Target, the iron-sulfur cluster assembly protein CyaY from Gammaproteobacteria: MNNAEYIEIAEALYEVIEDTLDNWSEPNGVALDYENASGVLTIDCEDTNTQVIISRQQATHQIWVAAKSGGFHLVHDDKVWRCTKTDETLGELLSRTCTEQSSADVSFHHVDNVMDD

Starting nanobody: QVQLVESGGGLVQAGGSLRLSCAASGFTVSDYDMHWYRQAPGKEREWVAAIEWDDDGTHYADSVKGRFTISRDNAKNTVYLQMNSLKPEDTAVYYCNVIARTGDGAVRAYWGQGTQVTVSA

Predicted starting complex, target first:
């Protein structure tokens, strides 16, 4: 994978993550706001006043996730982004960390299963 | 309170050198991956270099590989970017970045204010 291919795949991934967050609505006041600053995507877990942070690692073609529970590196395996330490997919990892840091179950499974487009 | 302060930017002729500094406070630089980014006029901010916390592994964007060197001085709590063989294309505001834990165990992303580098032909 060259750098141009990595950037394209990572930008597509970020669009799905952001779309998932944009569609999230919680009537009990649990909210996951976000900000994307040049590939450093900060998810604000407002209920606990904590964050889950996703960053592009262009030189290694990885995605890094920083959460309260730890730091995780993910590599694209031709289908999904997968954590090198836990073997979780990115969808599983984000679902777990955002759920742990909020008062509601949060699902990111769509980031693993982008069908078309 | 976490703070990053970049310095060392300036005007330099092509082929010249500069060393940027990122002075950190509120955390220990050897505990976290540290990054340099840059933003040229009219362009998106782009990643430049990283130094890993656990083994001092260094990584560079293709456009700067072989010319730039990231390093850190733990005694001064400072990260450096040595920029050699500078080109007009290196003209940008350079930013230091860290994702660090706060005192309550949460993570936050921090950016410095940036330092301007201008490379004249």
């Amino acid at each position: 994978m060259n750098n141009a291919e990595y950037i394209e795949i990572a930008e597509a991934l970020y669009e799905v993550i952001e779309d998932t967050l944009d569609n999230w609505s919680e009537p009990n006041g649990v909210a996951l706001d976000y900000e994307n600053a040049s590939g450093v995507l900060t998810i604000d877990c407002e209920d606990t006043n904590t964050q889950v942070i996703i960053s592009r690692q262009q030189a290694t073609h990885q995605i890094w996730v920083a959460a309260k529970s730890g730091g995780f590196h993910l590599v694209h395996d031709d289908k999904v982004w997968r954590c090198t330490k836990t073997d979780e997919t990115l969808g599983e990892l984000l679902s777990r960390t955002c759920t742990e840091q909020s008062s509601a179950d949060v699902s990111f499974h769509h980031v693993d299963n982008v069908m078309d487009d | 309170q976490v703070q990053l302060v970049e310095s060392g930017g300036g005007l330099v002729q092509a082929g010249g050198s500069l060393r940027l500094s990122c002075a950190a406070s509120g955390f220990t630089v050897s505990d976290y991956d540290m990054h340099w980014y840059r933003q040229a006029p009219g362009k998106e901010r782009e990643w430049v270099a990283a130094i890993e916390w656990d083994d001092d592994g260094t990584h560079y964007a293709d456009s700067v590989k072989g010319r730039f060197t990231i390093s850190r001085d733990n005694a001064k709590n400072t990260v450096y970017l040595q920029m050699n063989s500078l080109k007009p294309e290196d003209t940008a505001v350079y930013y230091c970045n860290v994702i660090a834990r706060t005192g309550d165990g949460a993570v936050r992303a921090y950016w410095g204010q940036g330092t301007q580098v201008t490379v004249s032909a």

The site lay mainly on CyaY's β-strands. With each chain numbered sequentially, rather than by an antibody scheme, the binder's CDR3 placed Ile99 and Val107 against target Ile53, while its Arg101 and Arg108 hydrogen-bonded to the target backbone. CDR1 met target Trp64, and CDR2 met target Ala59. From the nanobody framework, Arg45, Trp47, Asp62 and Trp111 reached target Ser38, Gln58/Ala59, Asn3 and Val40, respectively.

All structures and outcomes were computed rather than measured, with each effect obtained by comparing predicted interfaces.

The binder replacement p.His35Ser, in CDR1, reduced predicted binding relative to the starting design. His35 had only grazed target Gln57, yet the serine variant could not be placed reliably on CyaY. The ring may have filled space or supported neighbouring side chains in a way that the small serine could not.

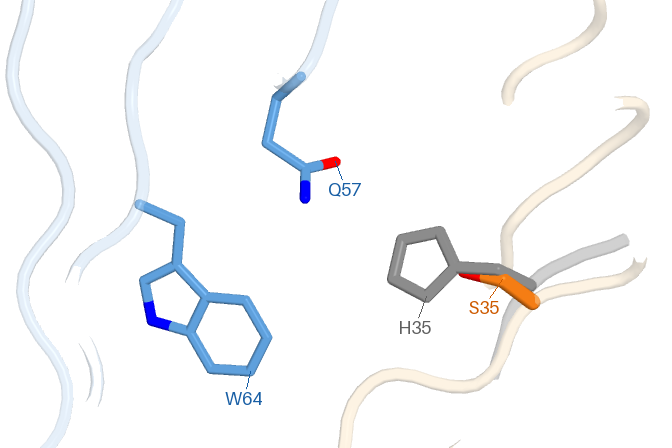
p.His35Ser beside target Gln57 and Trp64, with the old side chain gray, the new one orange and target residues blue. In every panel, a dashed line is a polar contact in that particular model; the description keeps to bonds found in a majority of the models.

In CDR3, p.Ala106Asn came out ahead in the prediction and became the running best. Alanine had rested against target Thr50. Asparagine kept that contact and added a hydrogen bond to the backbone of target Gln51. Its amide could pair with an exposed main-chain group where a methyl could not, which probably explained the gain.

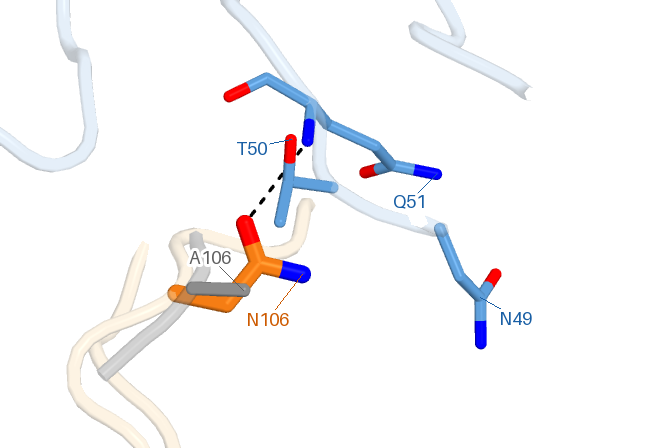
p.Ala106Asn with target Asn49, Thr50 and Gln51.

Predicted binding was essentially unchanged by p.Thr28Asn in CDR1. Neither residue made a lasting contact with CyaY, so exchanging one small polar side chain for another apparently mattered little. Thr28 stayed.

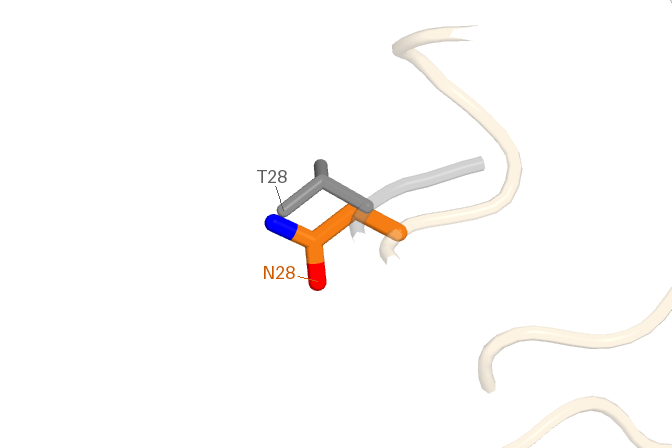
p.Thr28Asn, with no target residue near enough to draw.

The CDR3 variant p.Ile99Phe came out far behind in the prediction. In the running best, Ile99 lay against target Ile53 and Trp64; with phenylalanine, no dependable binding arrangement emerged. Both side chains are hydrophobic, which suggested a problem of shape, with a broad, rigid ring fitting poorly where a branched chain had sat.

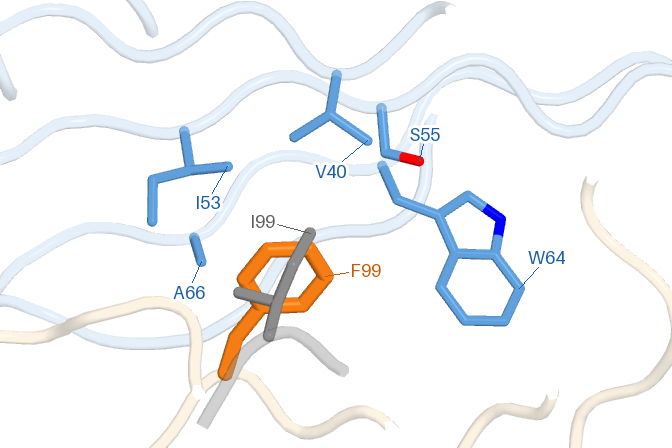
p.Ile99Phe among target Val40, Ile53, Ser55, Trp64 and Ala66.

At the same position, p.Ile99Glu greatly reduced predicted binding. The complex again became uncertain. Putting a carboxylate against target Ile53 and Trp64 would probably strip water from a charge without offering it a partner, besides sacrificing hydrophobic packing. Ile99 was retained.

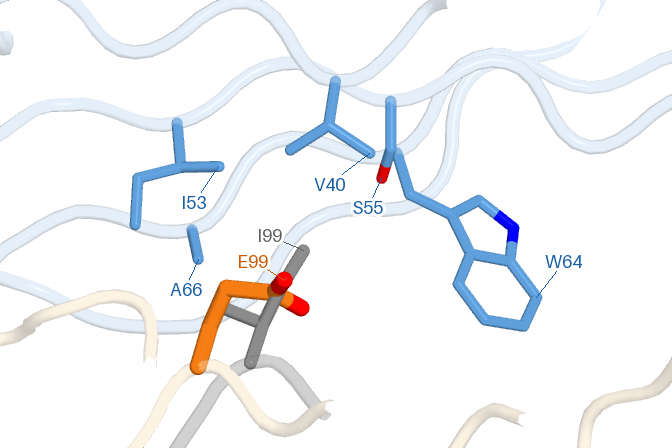
p.Ile99Glu near target Ile53, Ser55 and Trp64.

Combining p.Arg101Thr, p.Asp104Val and p.Ala109Pro in CDR3 put the variant far behind in the prediction. Arg101 had hydrogen-bonded to the backbone of target Ala67 and Lys68. Binder Asp104 had brushed target Lys68, and binder Ala109 had skimmed target Val40, Thr42, Gln51 and Ile53. The variant had no reliable placement. Threonine lacks arginine's reach and proline constrains the backbone, but the loss could not be assigned to any one replacement.

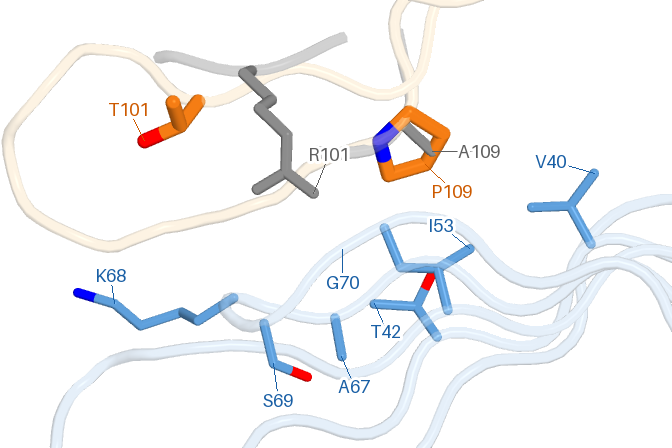
p.Arg101Thr and p.Ala109Pro with target residues including Val40, Ile53, Ala67 and Lys68.

With p.Asp33Met in CDR1, p.Asp56Gly in CDR2 and p.Gly103Ala in CDR3, predicted binding improved, and all three were carried forward. Asp33 had touched target Trp64 in the starting design but held no steady contact in the running best. Met33 settled against that tryptophan, a suitable partner for a flexible, nonpolar side chain. Binder positions 56 and 103 had no persistent target contact before or after. Methionine thus offered the most visible explanation, although it was not tested alone.

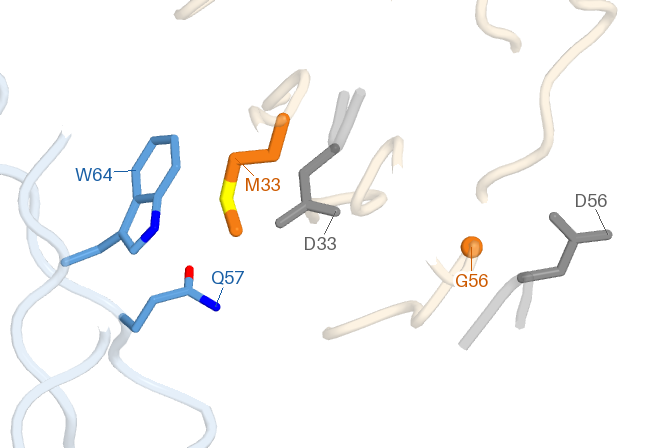
p.Asp33Met and p.Asp56Gly with target Gln57 and Trp64.

The CDR3 replacement p.Ala100Val reduced predicted binding and was set aside. Neither alanine nor valine engaged CyaY steadily. Elsewhere, the variant gained a backbone hydrogen bond between binder Arg45 and target Ser38, and recovered the bond from binder Asn106 to the backbone of target Gln51. The contacts therefore did not explain the decline.

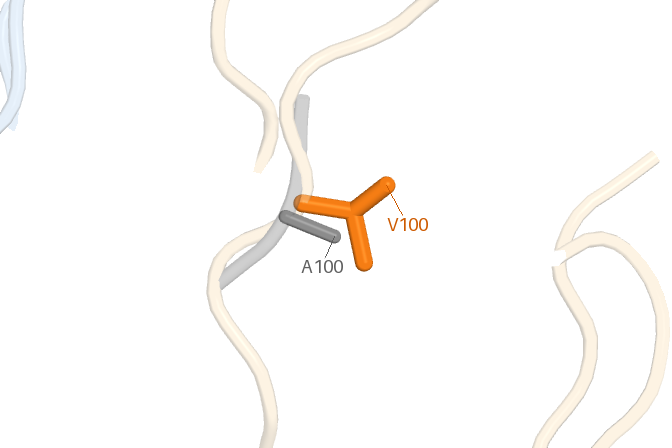
p.Ala100Val, with no target residue within drawing range.

Predicted binding was sharply reduced by p.Ala109Tyr in CDR3. Alanine had made only glancing contact with target Val40, Thr42, Gln51 and Ile53, and the tyrosine variant could not be positioned with confidence. Light contact did not necessarily mean spare room: the gap over these strands was probably too shallow for an aromatic ring.

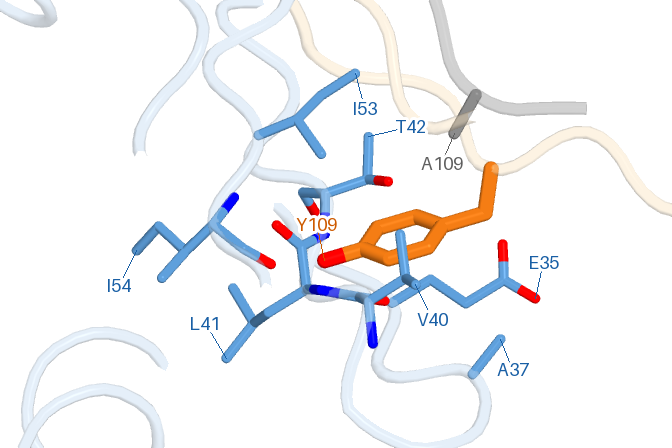
p.Ala109Tyr laid onto the earlier design's pose, near target Val40, Thr42 and Ile53.

A variant carrying p.Met33Gln in CDR1 with p.Ile99Trp and p.Gly105Asp in CDR3 came out far behind in the prediction. Previously, Met33 had lain on target Trp64, Ile99 had lain on target Ile53, and Gly105 had just reached target Lys68. No trustworthy complex remained. Glutamine made a nonpolar contact residue polar, and tryptophan plausibly repeated the fit problem suspected for phenylalanine, but their effects and that of the aspartate were not separated.

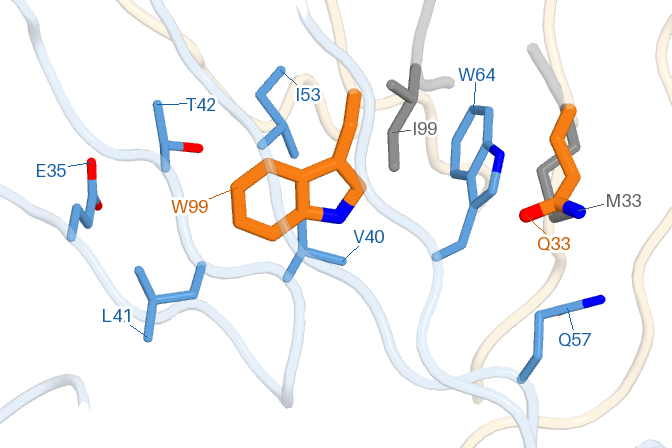
p.Ile99Trp and p.Met33Gln laid onto the earlier design's pose, with target Val40, Ile53, Gln57 and Trp64.

Together, p.Tyr32Asp, p.His59Ile, p.Arg101Met and p.Arg108Phe, spread over all three CDRs, greatly reduced predicted binding. Tyr32 had covered target Ala66, Gly70 and Gly71 and hydrogen-bonded to the Gly70 backbone, whereas aspartate held no contact. Binder His59 had leaned on target Ala59, while isoleucine only skimmed that area. The arginines' bonds to the backbone of target Ala67, Lys68 and Asn49 gave way to faint contacts, and binder Trp47 lost target Gln58. Neither methionine nor phenylalanine can donate such side-chain hydrogen bonds, which was a likely part of the combined loss.

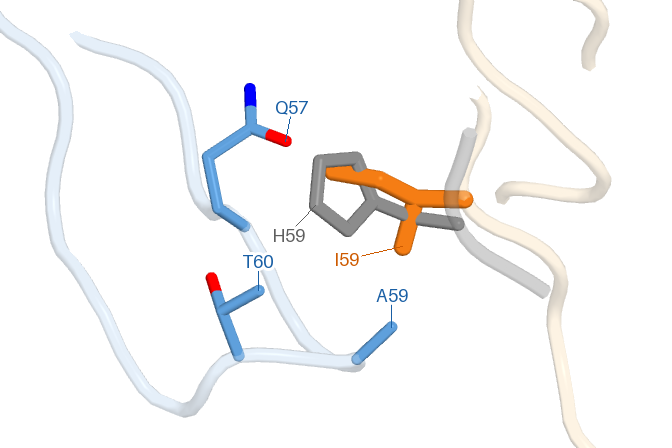
p.His59Ile beside target Gln57, Ala59 and Thr60.

The combination of p.Glu52Thr in CDR2 with p.Ile99Val and p.Val107Leu in CDR3 fell far behind in the prediction. Glu52 had lightly touched target His73. Binder Ile99 and Val107 had shared target Ile53, with the valine also meeting target Ala66 and Ala67. The variant's placement was uncertain. Shortening one aliphatic side chain and lengthening the other may have spoiled a close fit, although losing the glutamate could also have mattered.

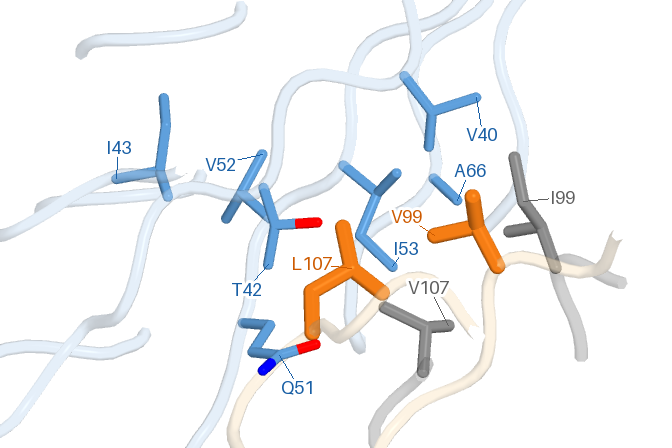
p.Val107Leu and p.Ile99Val laid onto the earlier design's pose, near target Gln51, Ile53 and Ala66.

The CDR1 replacements p.Tyr32Ile and p.Met34Val, made with p.Ala100Val and p.Thr102Phe in CDR3, improved predicted binding and gave a new running best. Tyr32's contacts disappeared, and none of the new side chains touched CyaY consistently. Elsewhere, binder Asn97 came to rest on target Val40, and binder Arg108 gained a further hydrogen bond to target Asn49 and packing against target Gln51. Binder Arg45, Asp62 and Arg101 lost their links to target Ser38, Asn3 and Lys68, respectively. An indirect reshaping of the loops was plausible. Val100 had been unfavourable alone, so the accompanying replacements presumably either accommodated it or outweighed its cost.

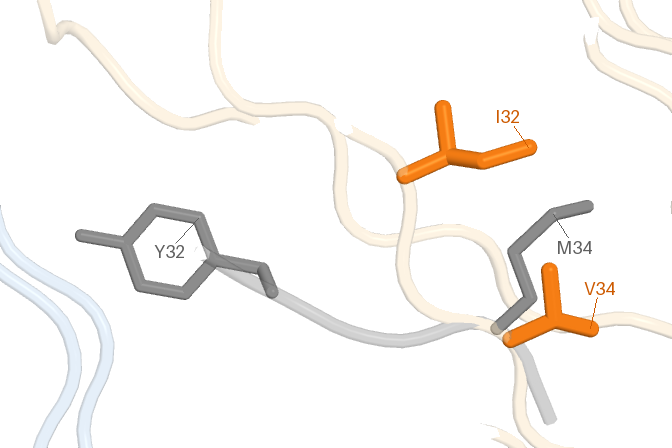
p.Tyr32Ile and p.Met34Val, with the old binder laid onto the new pose and no target residue close enough to show.

Introducing p.Glu52Arg in CDR2 with p.Ile99Phe and p.Arg108Asn in CDR3 left predicted binding much reduced. By then, Glu52 lay against target Trp64 and hydrogen-bonded to target His73, Ile99 still met target Ile53, and Arg108 held target Asn49 and Gln51. The variant yielded no convincing complex. Phe99 had already been damaging alone, while the charge reversal at 52 and the shorter reach at 108 may have added to the loss.

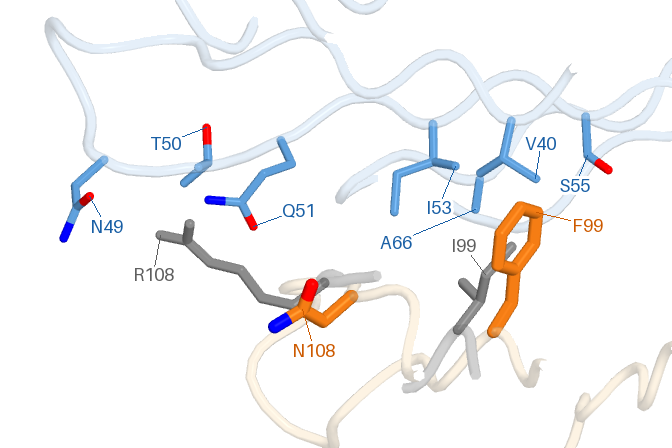
p.Ile99Phe and p.Arg108Asn with target residues including Asn49, Gln51 and Ile53.

In CDR1, p.Asp31Ile came out ahead in the prediction and was kept. Neither residue had a stable contact with CyaY, but the packing around target Trp64 shifted: binder Ile32 and Ile99 gained contact with it, while binder His35 and Glu52 lost theirs. Binder Asp62 regained its hydrogen bond to target Asn3, and binder Trp47 left target Gln57. The benefit may have been indirect, through more hydrophobic surroundings for the target tryptophan.

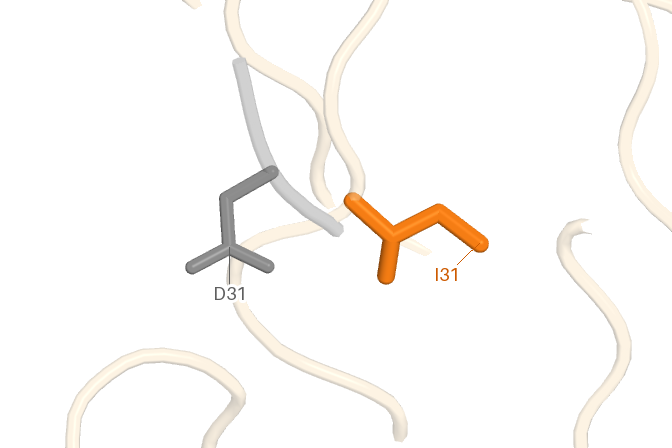
p.Asp31Ile, with no target residue close enough to appear.

The CDR2 replacement p.Trp53Met left predicted binding about the same and was not adopted. Neither side chain engaged the target steadily, consistent with this large binder residue contributing little to the interface.

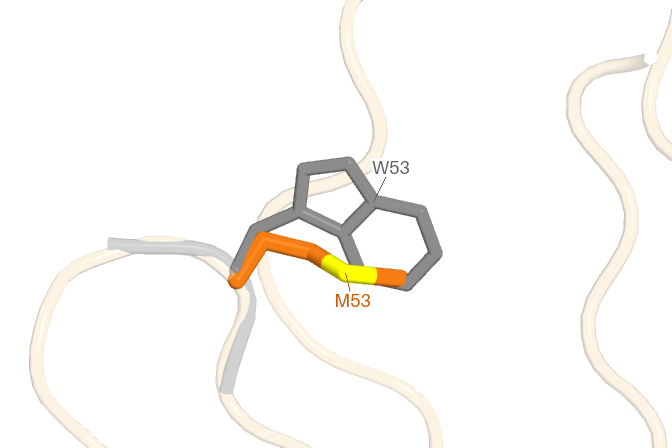
p.Trp53Met, with no target residue near enough to include.

The best design overall was the one produced by p.Asp31Ile. It also carried p.Tyr32Ile, p.Asp33Met, p.Met34Val, p.Asp56Gly, p.Ala100Val, p.Thr102Phe, p.Gly103Ala and p.Ala106Asn. It came out far ahead of the starting nanobody in the prediction, with a confidently modelled interface.

Final sequence: QVQLVESGGGLVQAGGSLRLSCAASGFTVSIIMVHWYRQAPGKEREWVAAIEWDDGGTHYADSVKGRFTISRDNAKNTVYLQMNSLKPEDTAVYYCNVIVRFADGNVRAYWGQGTQVTVSA

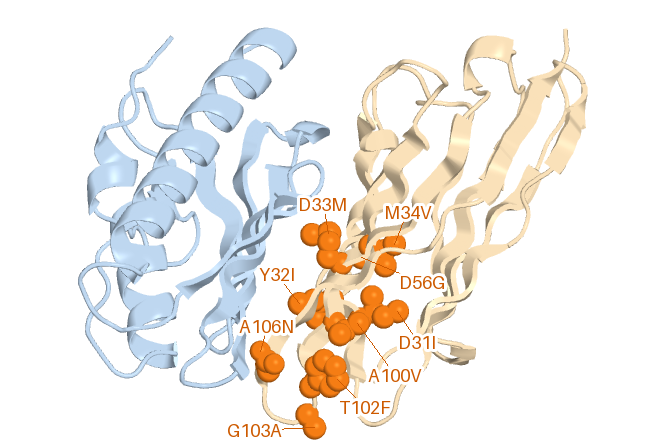
The final complex, with CyaY pale blue, the nanobody pale orange and side chains that differ from the start as orange spheres.

The predictions favoured closely fitted, nonaromatic hydrophobic side chains over target Ile53, Trp64 and Ala66, supplied by binder Ile99 and Val107, with Ile32 and Met33 joining at the tryptophan. Around that patch, they favoured polar side chains able to reach the target backbone: binder Asn106 for target Gln51 and, on evidence from combined replacements only, Arg101 for target Ala67 and Lys68 and Arg108 for target Asn49. Binder Glu52, His59 and framework Arg45, Trp47, Asp62 and Trp111 completed the interface, though none was varied alone. In the binder, the predictions argued against an aromatic ring or negative charge at 99, bulk at 109, serine in place of His35, and sets of replacements that removed the CDR3 arginines.